User: The target is the regulator of nucleoside diphosphate kinase from Rhodoplanes serenus: MRKSVIPAVRLPRADHGRLLQLARLASRDDHPVAAFLLAEVDRARVVDDAAEQGDVVVLDRWVTYRIDDGPIASHILVHPEAYVDARRQLSVLSPVGAALVGIPVGEPMPFATIEGVPRVVTALSVDPEPKVTSLTQWRRPAPRTAEHDPYDPGPSAA

The starting minibinder, 63 residues long, is: MKKKKLILAAEQEVDPETGIGFSLPPEVLKLLKKNKKNFKLIIKIKRKKGKLIVKFYYYEFKN

Predicted starting complex, target first:
Amino acid sequence: MRKSVIPAVRLPRADHGRLLQLARLASRDDHPVAAFLLAEVDRARVVDDAAEQGDVVVLDRWVTYRIDDGPIASHILVHPEAYVDARRQLSVLSPVGAALVGIPVGEPMPFATIEGVPRVVTALSVDPEPKVTSLTQWRRPAPRTAEHDPYDPGPSAA
Amino acid sequence: MKKKKLILAAEQEVDPETGIGFSLPPEVLKLLKKNKKNFKLIIKIKRKKGKLIVKFYYYEFKN
């Protein structure tokens, strides 16, 4: 049997509570990803330091990932209430985002597209530094046509 | 049609191969968080021009 094909889910306490509330809310109206996210949250183990170790995908951090043999992508994994910029952000209520959240870096995670096509996503890295996921008074969005902005510690910043 | 009018609240274009671009739009999330017992969300998905078009409708109904 293929039990070893699905990695364990580990969630920081704060993420677990937020995601459980979100998944329950989305399930009320049959959001296509809601049942999948709820199942992931339900089987998760709550861990104290996952976000600080950088070895598990968590909310509000950059994740670099690949779907099957496709191109590498990087996004900030976010709760839908903060989802305003699809170029930088990946919603946890997208199929890929729900599959990634709580998964250890390096572990392949199967998921299905909205149309039911099986895919596998693997997180390649997670930036351990928390990122601002909305426009706050502390930072302005950096112009992408300008060279690297030292005030915006994107995925290449350390 | 004062009570069960289906209202389009949001629309998303989604990559069908990856699902990237799909979310619960913030404006729809706000409607859900109002926690109204007489509110229902309907999500319709259609493939068009090689993309998935996702439409979020809602209506209000009596208890």
């Amino acid at each position: 049997m293929r039990k070893s094909v699905i990695p364990a889910v580990r969630l920081p306490r704060a993420d677990h509570g937020r995601l459980l509330q979100l998944a329950r809310l989305a399930s009320r109206d049959d959001h296509p990803v809601a049942a999948f996210l709820l199942a992931e949250v339900d089987r998760a183990r709550v861990v104290d330091d996952a976000a600080e170790q950088g070895d598990v995908v968590v909310l509000d951090r950059w994740v670099t990932y690949r779907i099957d043999d496709g191109p590498i992508a990087s996004h900030i994994l976010v709760h839908p209430e903060a989802y305003v910029d699809a170029r930088r952000q990946l919603s946890v209520l997208s199929p890929v985002g729900a599959a990634l959240v709580g998964i250890p870096v390096g572990e392949p995670m199967p998921f299905a597209t909205i149309e039911g096509v099986p895919r596998v996503v693997t997180a390649l890295s997670v930036d351990p530094e928390p990122k601002v996921t909305s426009l706050t008074q502390w930072r302005r969005p950096a112009p992408r046509t300008a060279e690297h902005d030292p005030y915006d510690p994107g995925p290449s910043a350390a | 049609m004062k009570k069960k009018k289906l209202i389009l609240a949001a629309e998303q274009e989604v990559d069908p191969e990856t699902g990237i671009g799909f979310s619960l739009p913030p404006e729809v999330l706000k409607l859900l968080k109002k926690n109204k017992k007489n509110f229902k969300l309907i999500i319709k998905i259609k493939r068009k021009k090689g993309k998935l078009i996702v439409k979020f409708y809602y209506y209000e109904f009596k208890n």

What does the site look like?

Reply: A binder loop lies across a largely nonpolar target patch that includes His31, Pro32, Leu93 and Ile114. The binder's helix meets target Leu25 and Glu81, and its second strand runs past target Asp29. Every structure here, and every gain, loss or tie, is computed rather than measured.

User: Is Phe39Ile/Leu41Phe, in the second strand, tolerated without loss of affinity?

Reply: Yes, predicted affinity is about unchanged, so the starting design stays. Ile39 gains a backbone hydrogen bond to target Arg28, and binder Phe56 picks up target His31. Phe41 keeps leucine's backbone bond and packing with target Asp29.

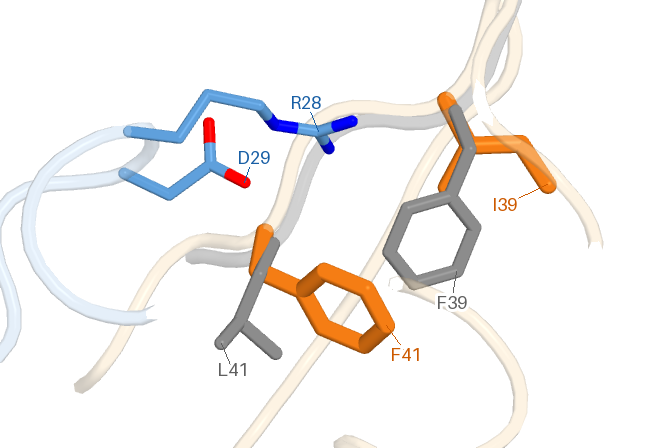
Phe39Ile/Leu41Phe beside target Arg28 and Asp29, with old side chains gray, new ones orange and target residues blue. Only one of the repeated predictions is pictured each time, with dashes for its possible hydrogen bonds; only those that persist from model to model count as bonds in the text.

User: Sort Gly21Gln/Leu41Glu, in the loop and second strand, into stronger binder, weaker binder or no change.

Reply: Much weaker, as predicted, with no reliable pose. Gly21 only grazes target Tyr83, but glutamine may not fit there, and Glu41 could repel target Asp29.

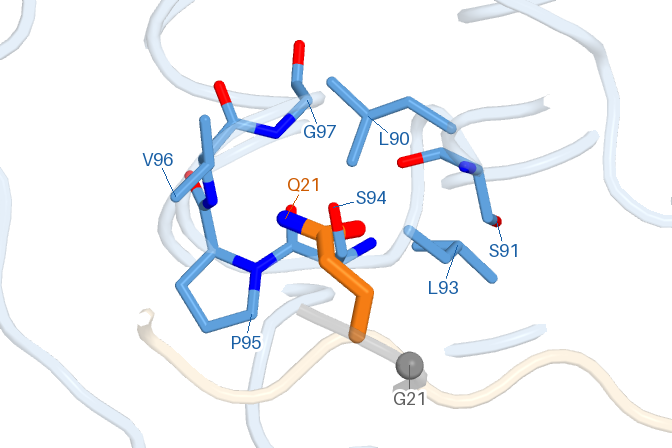
Gly21Gln, overlaid on the earlier pose, near target Leu90, Ser91 and Ser94.

User: Does Phe22Tyr/Arg47Tyr, also in the loop and second strand, make a better binder?

Reply: No, a far worse one in the prediction. Tyr22 keeps phenylalanine's contacts, including target His31, Pro32 and Ile114, though its hydroxyl may be costly to bury. Tyr47 gives up the salt bridge to target Glu115, and binder Lys40 loses its bridge to target Asp29.

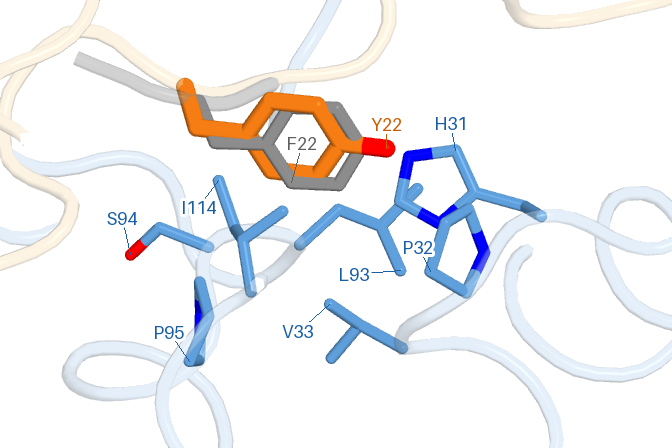
Phe22Tyr among target His31, Pro32, Val33 and Ile114.

User: Tell me plainly whether Phe22Asp/Leu41Arg helps or harms binding.

Reply: It is predicted to harm it badly, and the binder cannot be placed with confidence. Both substitutions replace hydrophobic packing with charge. Burying aspartate in phenylalanine's largely nonpolar pocket is a plausible cause, though Arg41 may contribute.

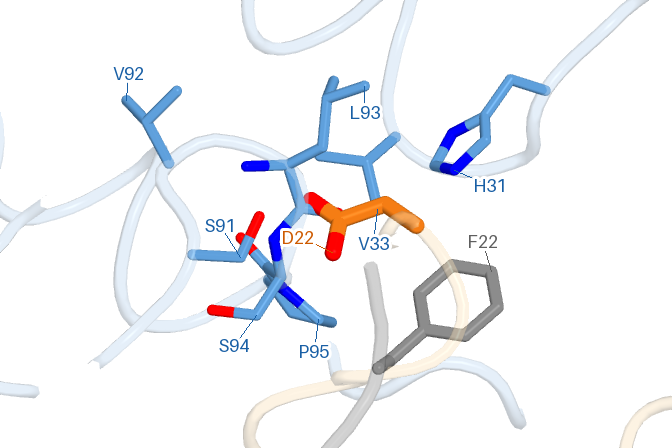
Phe22Asp, overlaid on the earlier pose, near target His31, Val33 and Pro95.

User: Would swapping the running best for Ser23Met/Leu52Asp improve our hit?

Reply: No, a large predicted setback, with no dependable pose. Methionine cannot replace loop Ser23's side-chain hydrogen bonding to target Ser91. In the third strand, Asp52 puts a negative charge where leucine rests against target Ile114 and Glu115.

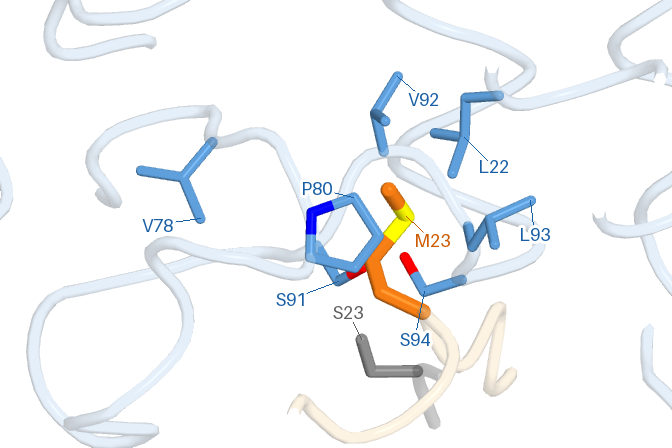
Ser23Met, overlaid on the earlier pose, near target Pro80, Ser91 and Leu93.

User: Is Ile43Pro/Arg47Met, in the second strand, tolerated?

Reply: No, predicted affinity falls steeply and the pose is uncertain. Ile43 lies against target His31, and proline, lacking a backbone NH, may disrupt the strand. Methionine also cannot form a salt bridge with target Glu115.

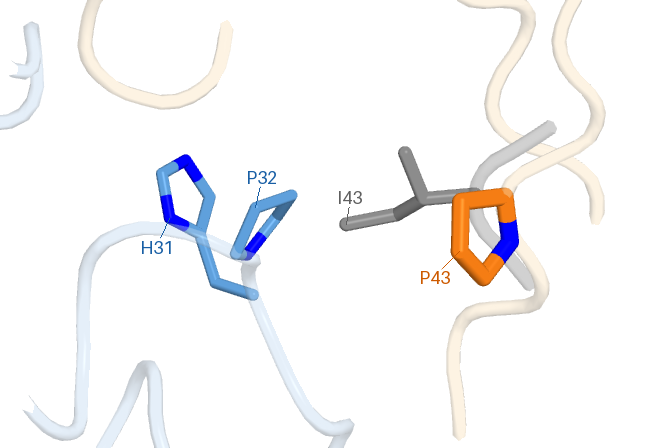
Ile43Pro, overlaid on the earlier pose, beside target His31 and Pro32.

User: Which bin takes Leu32Tyr/Lys36Gly, in the helix and following loop: stronger, weaker or no change?

Reply: Stronger in the prediction, so this mutant becomes the running best. Tyr32 keeps leucine's packing on target Leu25, adds Arg28 and hydrogen-bonds to Asp29, as suits a ring with a polar tip. Lys36 hardly reaches target Arg28, whereas Gly36 bonds to it through the backbone, as does binder Phe39 now. Either substitution could drive the gain.

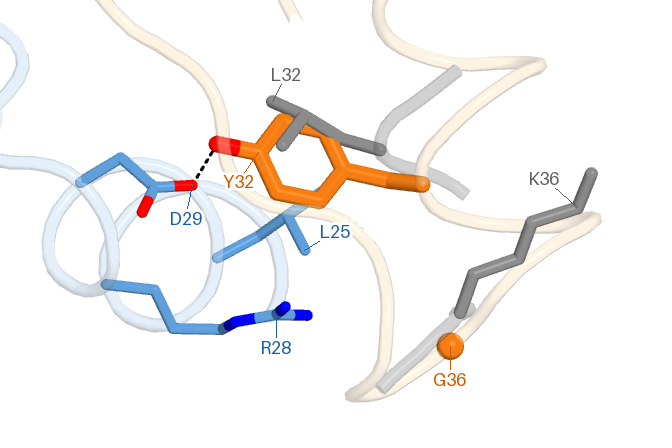
Leu32Tyr/Lys36Gly beside target Leu25, Arg28 and Asp29.

User: Does Phe39Tyr/Lys40Glu/Ile45Val, all in the second strand, make a better binder?

Reply: No, it is predicted to be much worse. Val45 rests on target Ile114, which isoleucine only brushes, but position 39 loses its bond to target Arg28 and position 40 its bridge to Asp29. Binder Tyr32 and Gly36 also lose contacts with target Arg28. Charge repulsion from Glu40 may loosen this whole edge.

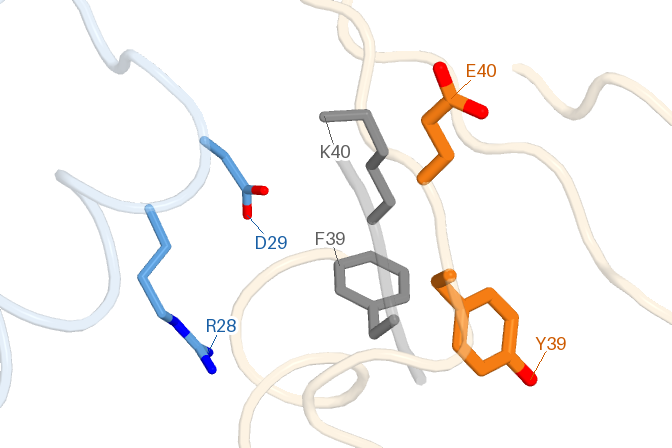
Phe39Tyr/Lys40Glu beside target Arg28 and Asp29.

User: Does Thr18Ala/Leu24Val/Leu52Ile help or harm?

Reply: It does severe predicted harm, leaving no trustworthy pose. Loop residues Thr18, on target Ile67, and Leu24, on target His31 and Leu93, both shrink, while position 52 changes shape beside target Ile114. Poorer packing is plausible, but no single cause stands out.

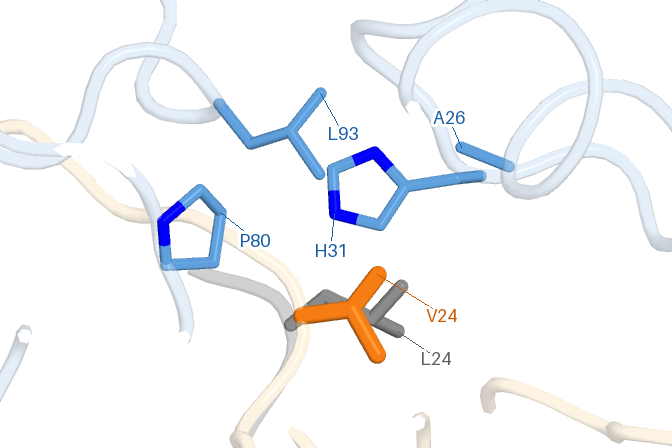
Leu24Val, overlaid on the earlier pose, near target His31, Pro80 and Leu93.

User: Would swapping to Leu29Val/Lys40Gln be an improvement?

Reply: No, a major predicted setback. In the helix, Val29 retains leucine's contacts with target Pro80 and Glu81, though valine suits helices less well. Neutral Gln40 loses the salt bridge to target Asp29, again suggesting that this charge matters. Binder Ser23 also loses a backbone bond to target His31.

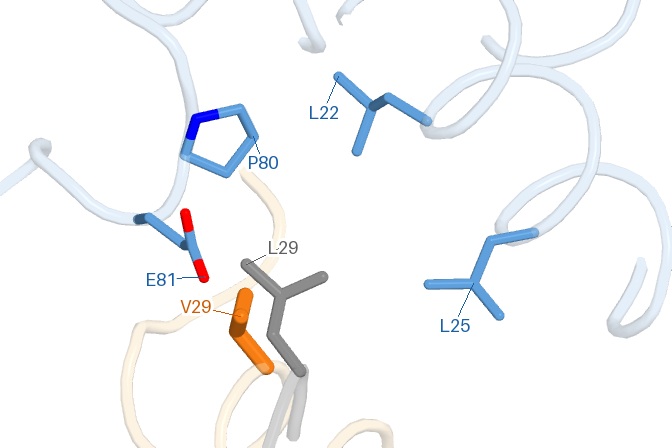
Leu29Val near target Leu25, Pro80 and Glu81.

User: Is Gly19Asn/Leu24Met, in the loop, tolerated?

Reply: No, predicted affinity drops sharply, and no convincing pose emerges. Gly19 sits near target Ser94 and Pro95, where a side chain might crowd the loop. Met24 changes the shape offered to target His31 and Leu93. This mutant cannot separate the two.

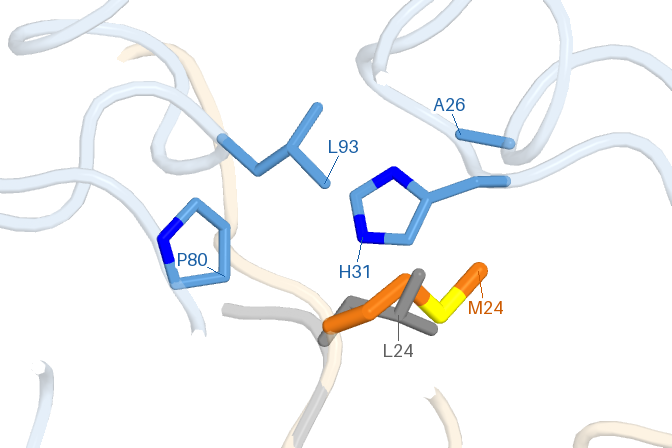
Leu24Met, overlaid on the earlier pose, near target Ala26, His31 and Leu93.

User: How would you sort Leu24Ile/Phe39Ile/Leu41Phe?

Reply: As a weaker predicted binder. Positions 39 and 41 keep their backbone bonds, but Ile24 holds only target Leu93, and both it and binder Ser23 lose contacts with target His31. The strand pair is neutral in the starting design, so suspicion falls on isoleucine's branching near the backbone at position 24.

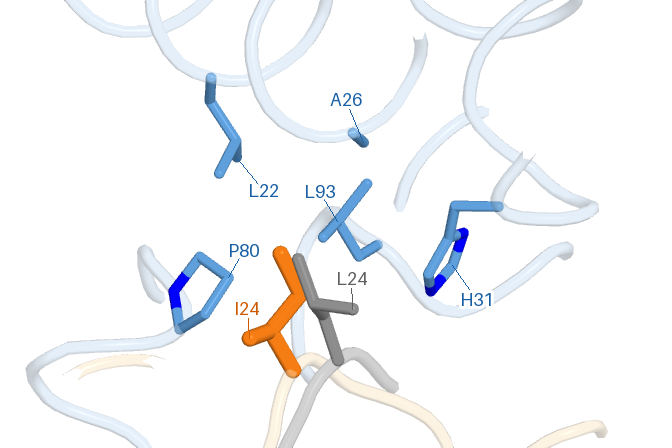
Leu24Ile near target His31, Pro80 and Leu93.

User: Does Phe39Leu/Ile43Leu, in the second strand, make a better binder?

Reply: No, a worse one by prediction. Leu39 keeps the backbone bond to target Arg28, while position 43 shifts from target His31 to Pro32. Losing that histidine contact may be the cost.

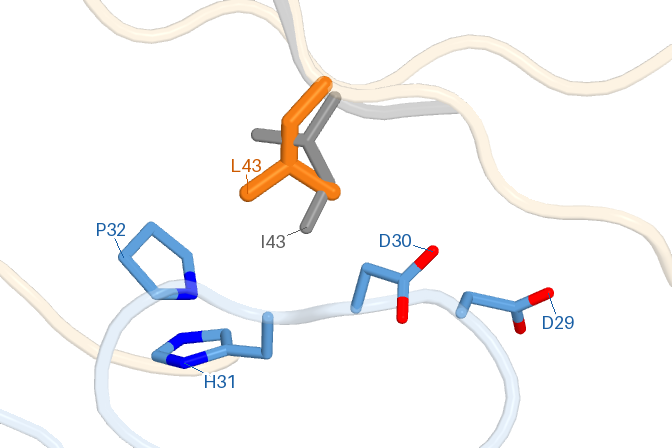
Ile43Leu beside target His31 and Pro32.

User: Plainly, does Phe22Leu/Pro26Leu, in the loop and helix, help or harm?

Reply: It is predicted to help, and becomes the running best. Leu22 keeps target His31, Pro32, Ser94 and Ile114 but gives up Val33 and Pro95. Leu26 settles against target Glu81, which proline only skims, and binder Leu24 moves from target His31 to Pro80. The loop and helix may seat better together, though neither substitution is isolated.

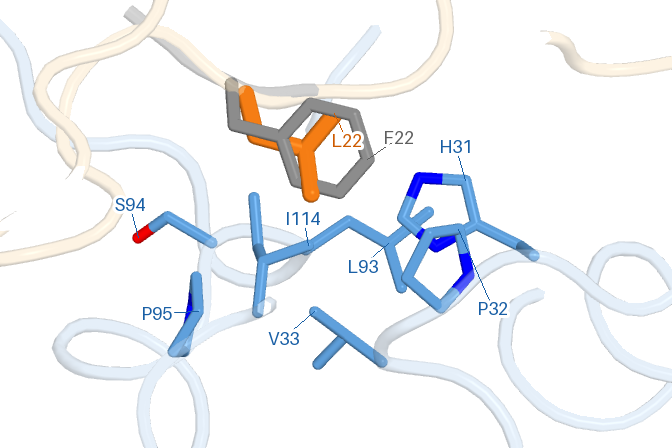
Phe22Leu among target His31, Pro32, Ser94 and Ile114.

User: Would swapping the running best for Phe39Ile/Leu41Val/Glu60Ile improve our hit?

Reply: Yes, a predicted improvement, and it is carried forward. Ile39 restores the backbone bond to target Arg28, which Phe39 no longer holds steadily, and Val41 keeps both contacts with target Asp29. Binder Val14 gains target Ile114, and binder Leu24 regains target His31. Position 60, in the third strand, makes no steady contact before or after. All three new residues favor strands, so they may steady the sheet.

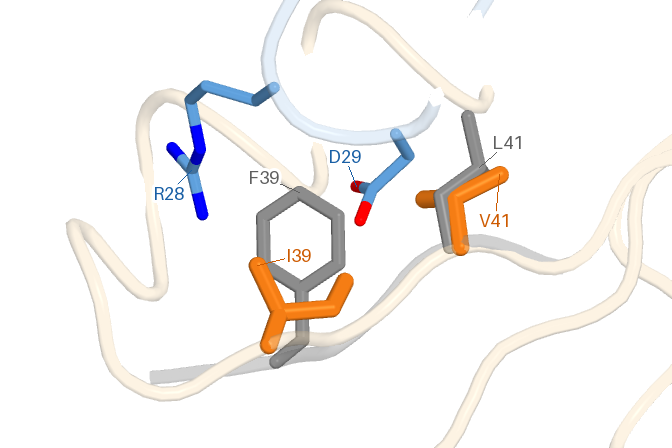
Phe39Ile/Leu41Val beside target Arg28 and Asp29.

User: Is Leu24Met/Arg47Ile tolerated?

Reply: Yes, with predicted affinity about level, so the running best stays. Met24 keeps target His31, Pro80 and Leu93 and adds Ala26, while Ile47 loses the bridge to target Glu115. The effects may cancel, or both may be small. Since methionine fits here, Gly19Asn looks the likelier problem in the earlier pair, though the background differs.

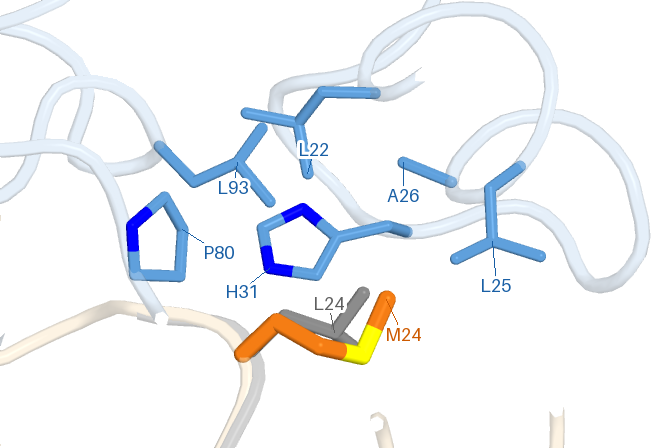
Leu24Met among target Ala26, His31, Pro80 and Leu93.

User: Stronger, weaker or no change for Gln12Val/Glu17Asp, in the first strand and loop?

Reply: No real predicted change, so it is not adopted. Val12 gives up only a glancing contact with target Tyr83. Asp17, shorter but still negative, preserves the salt bridge and backbone bond to target Arg119.

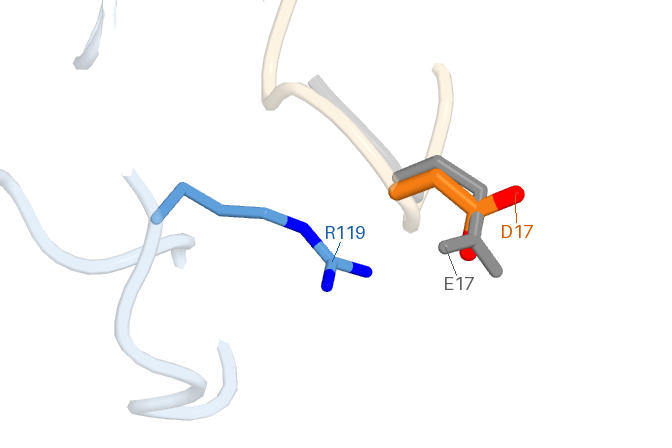
Glu17Asp beside target Arg119.

User: Does Leu22Phe/Tyr32Met make a better binder?

Reply: No, the prediction is worse. Phe22 recovers target Val33 and Pro95, but Met32 keeps only target Leu25, losing Arg28 and the hydrogen bond to Asp29. Binder Leu24 and Leu29 also leave target Pro80, and binder Val14 leaves target Ile114. Fuller packing at position 22 apparently does not offset these losses.

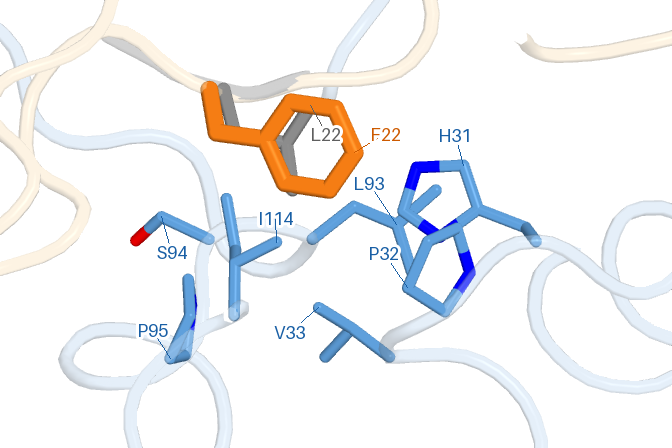
Leu22Phe among target His31, Val33, Pro95 and Ile114.

User: Does Ile39Asp/Ile43Lys help or harm?

Reply: It is predicted to harm binding greatly. Lys43 keeps target His31, adds Pro32 and bonds to the backbone of Asp29, but Asp39 loses its bond to target Arg28. Binder Tyr32 also slips off target Arg28, and binder Lys40 loses its salt bridge. Replacing two hydrophobic residues with charges may unsettle the strand.

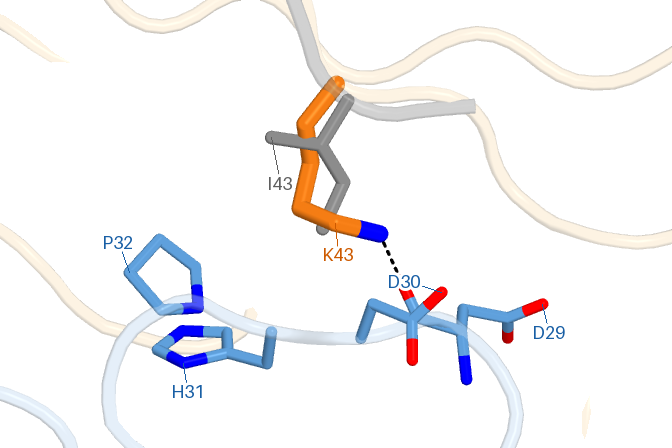
Ile43Lys near target Asp29, His31 and Pro32.

User: Which design is best overall?

Reply: The one combining Phe22Leu/Pro26Leu/Leu32Tyr/Lys36Gly/Phe39Ile/Leu41Val/Glu60Ile. It is predicted to bind far better than the start, with a confidently modelled interface.

Its sequence is: MKKKKLILAAEQEVDPETGIGLSLPLEVLKLYKKNGKNIKVIIKIKRKKGKLIVKFYYYIFKN

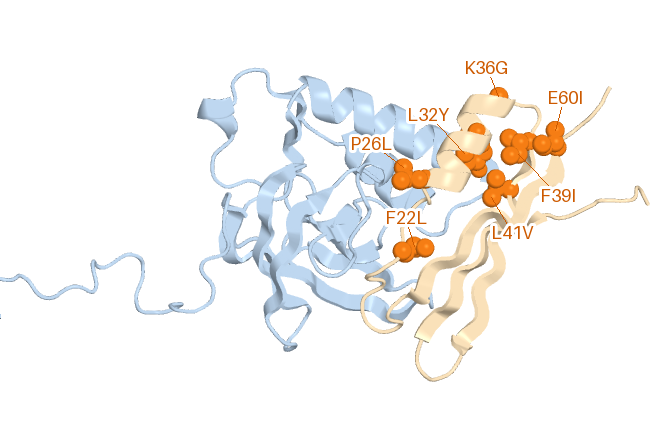
The final complex, with the target pale blue, the binder pale orange and side chains that differ from the start as orange spheres.

User: What does this target want from a binder?

Reply: The predictions favor a hydrophobic loop around target His31, with leucine at binder position 22 and leucine or methionine at 24, plus Ser23 bonding to target Ser91. Binder Ile43 supports that patch, Leu52 covers target Ile114, and Leu26 and Leu29 meet target Glu81.

Along target Arg28 and Asp29, they favor binder Tyr32 with Gly36, a positive Lys40, and strand-forming hydrophobic residues at 39 and 41, which bond through their backbones. Either acidic residue at binder position 17 suits target Arg119, while the bridge from binder Arg47 appears negotiable.

They disfavor mutants that put charges at binder positions 22, 39, 41, 43 or 52, proline in the second strand, valine or isoleucine at 24, or side chains on Gly19 and Gly21, and those that remove Lys40's charge. Because every mutant combines substitutions, these single-position preferences remain inferences.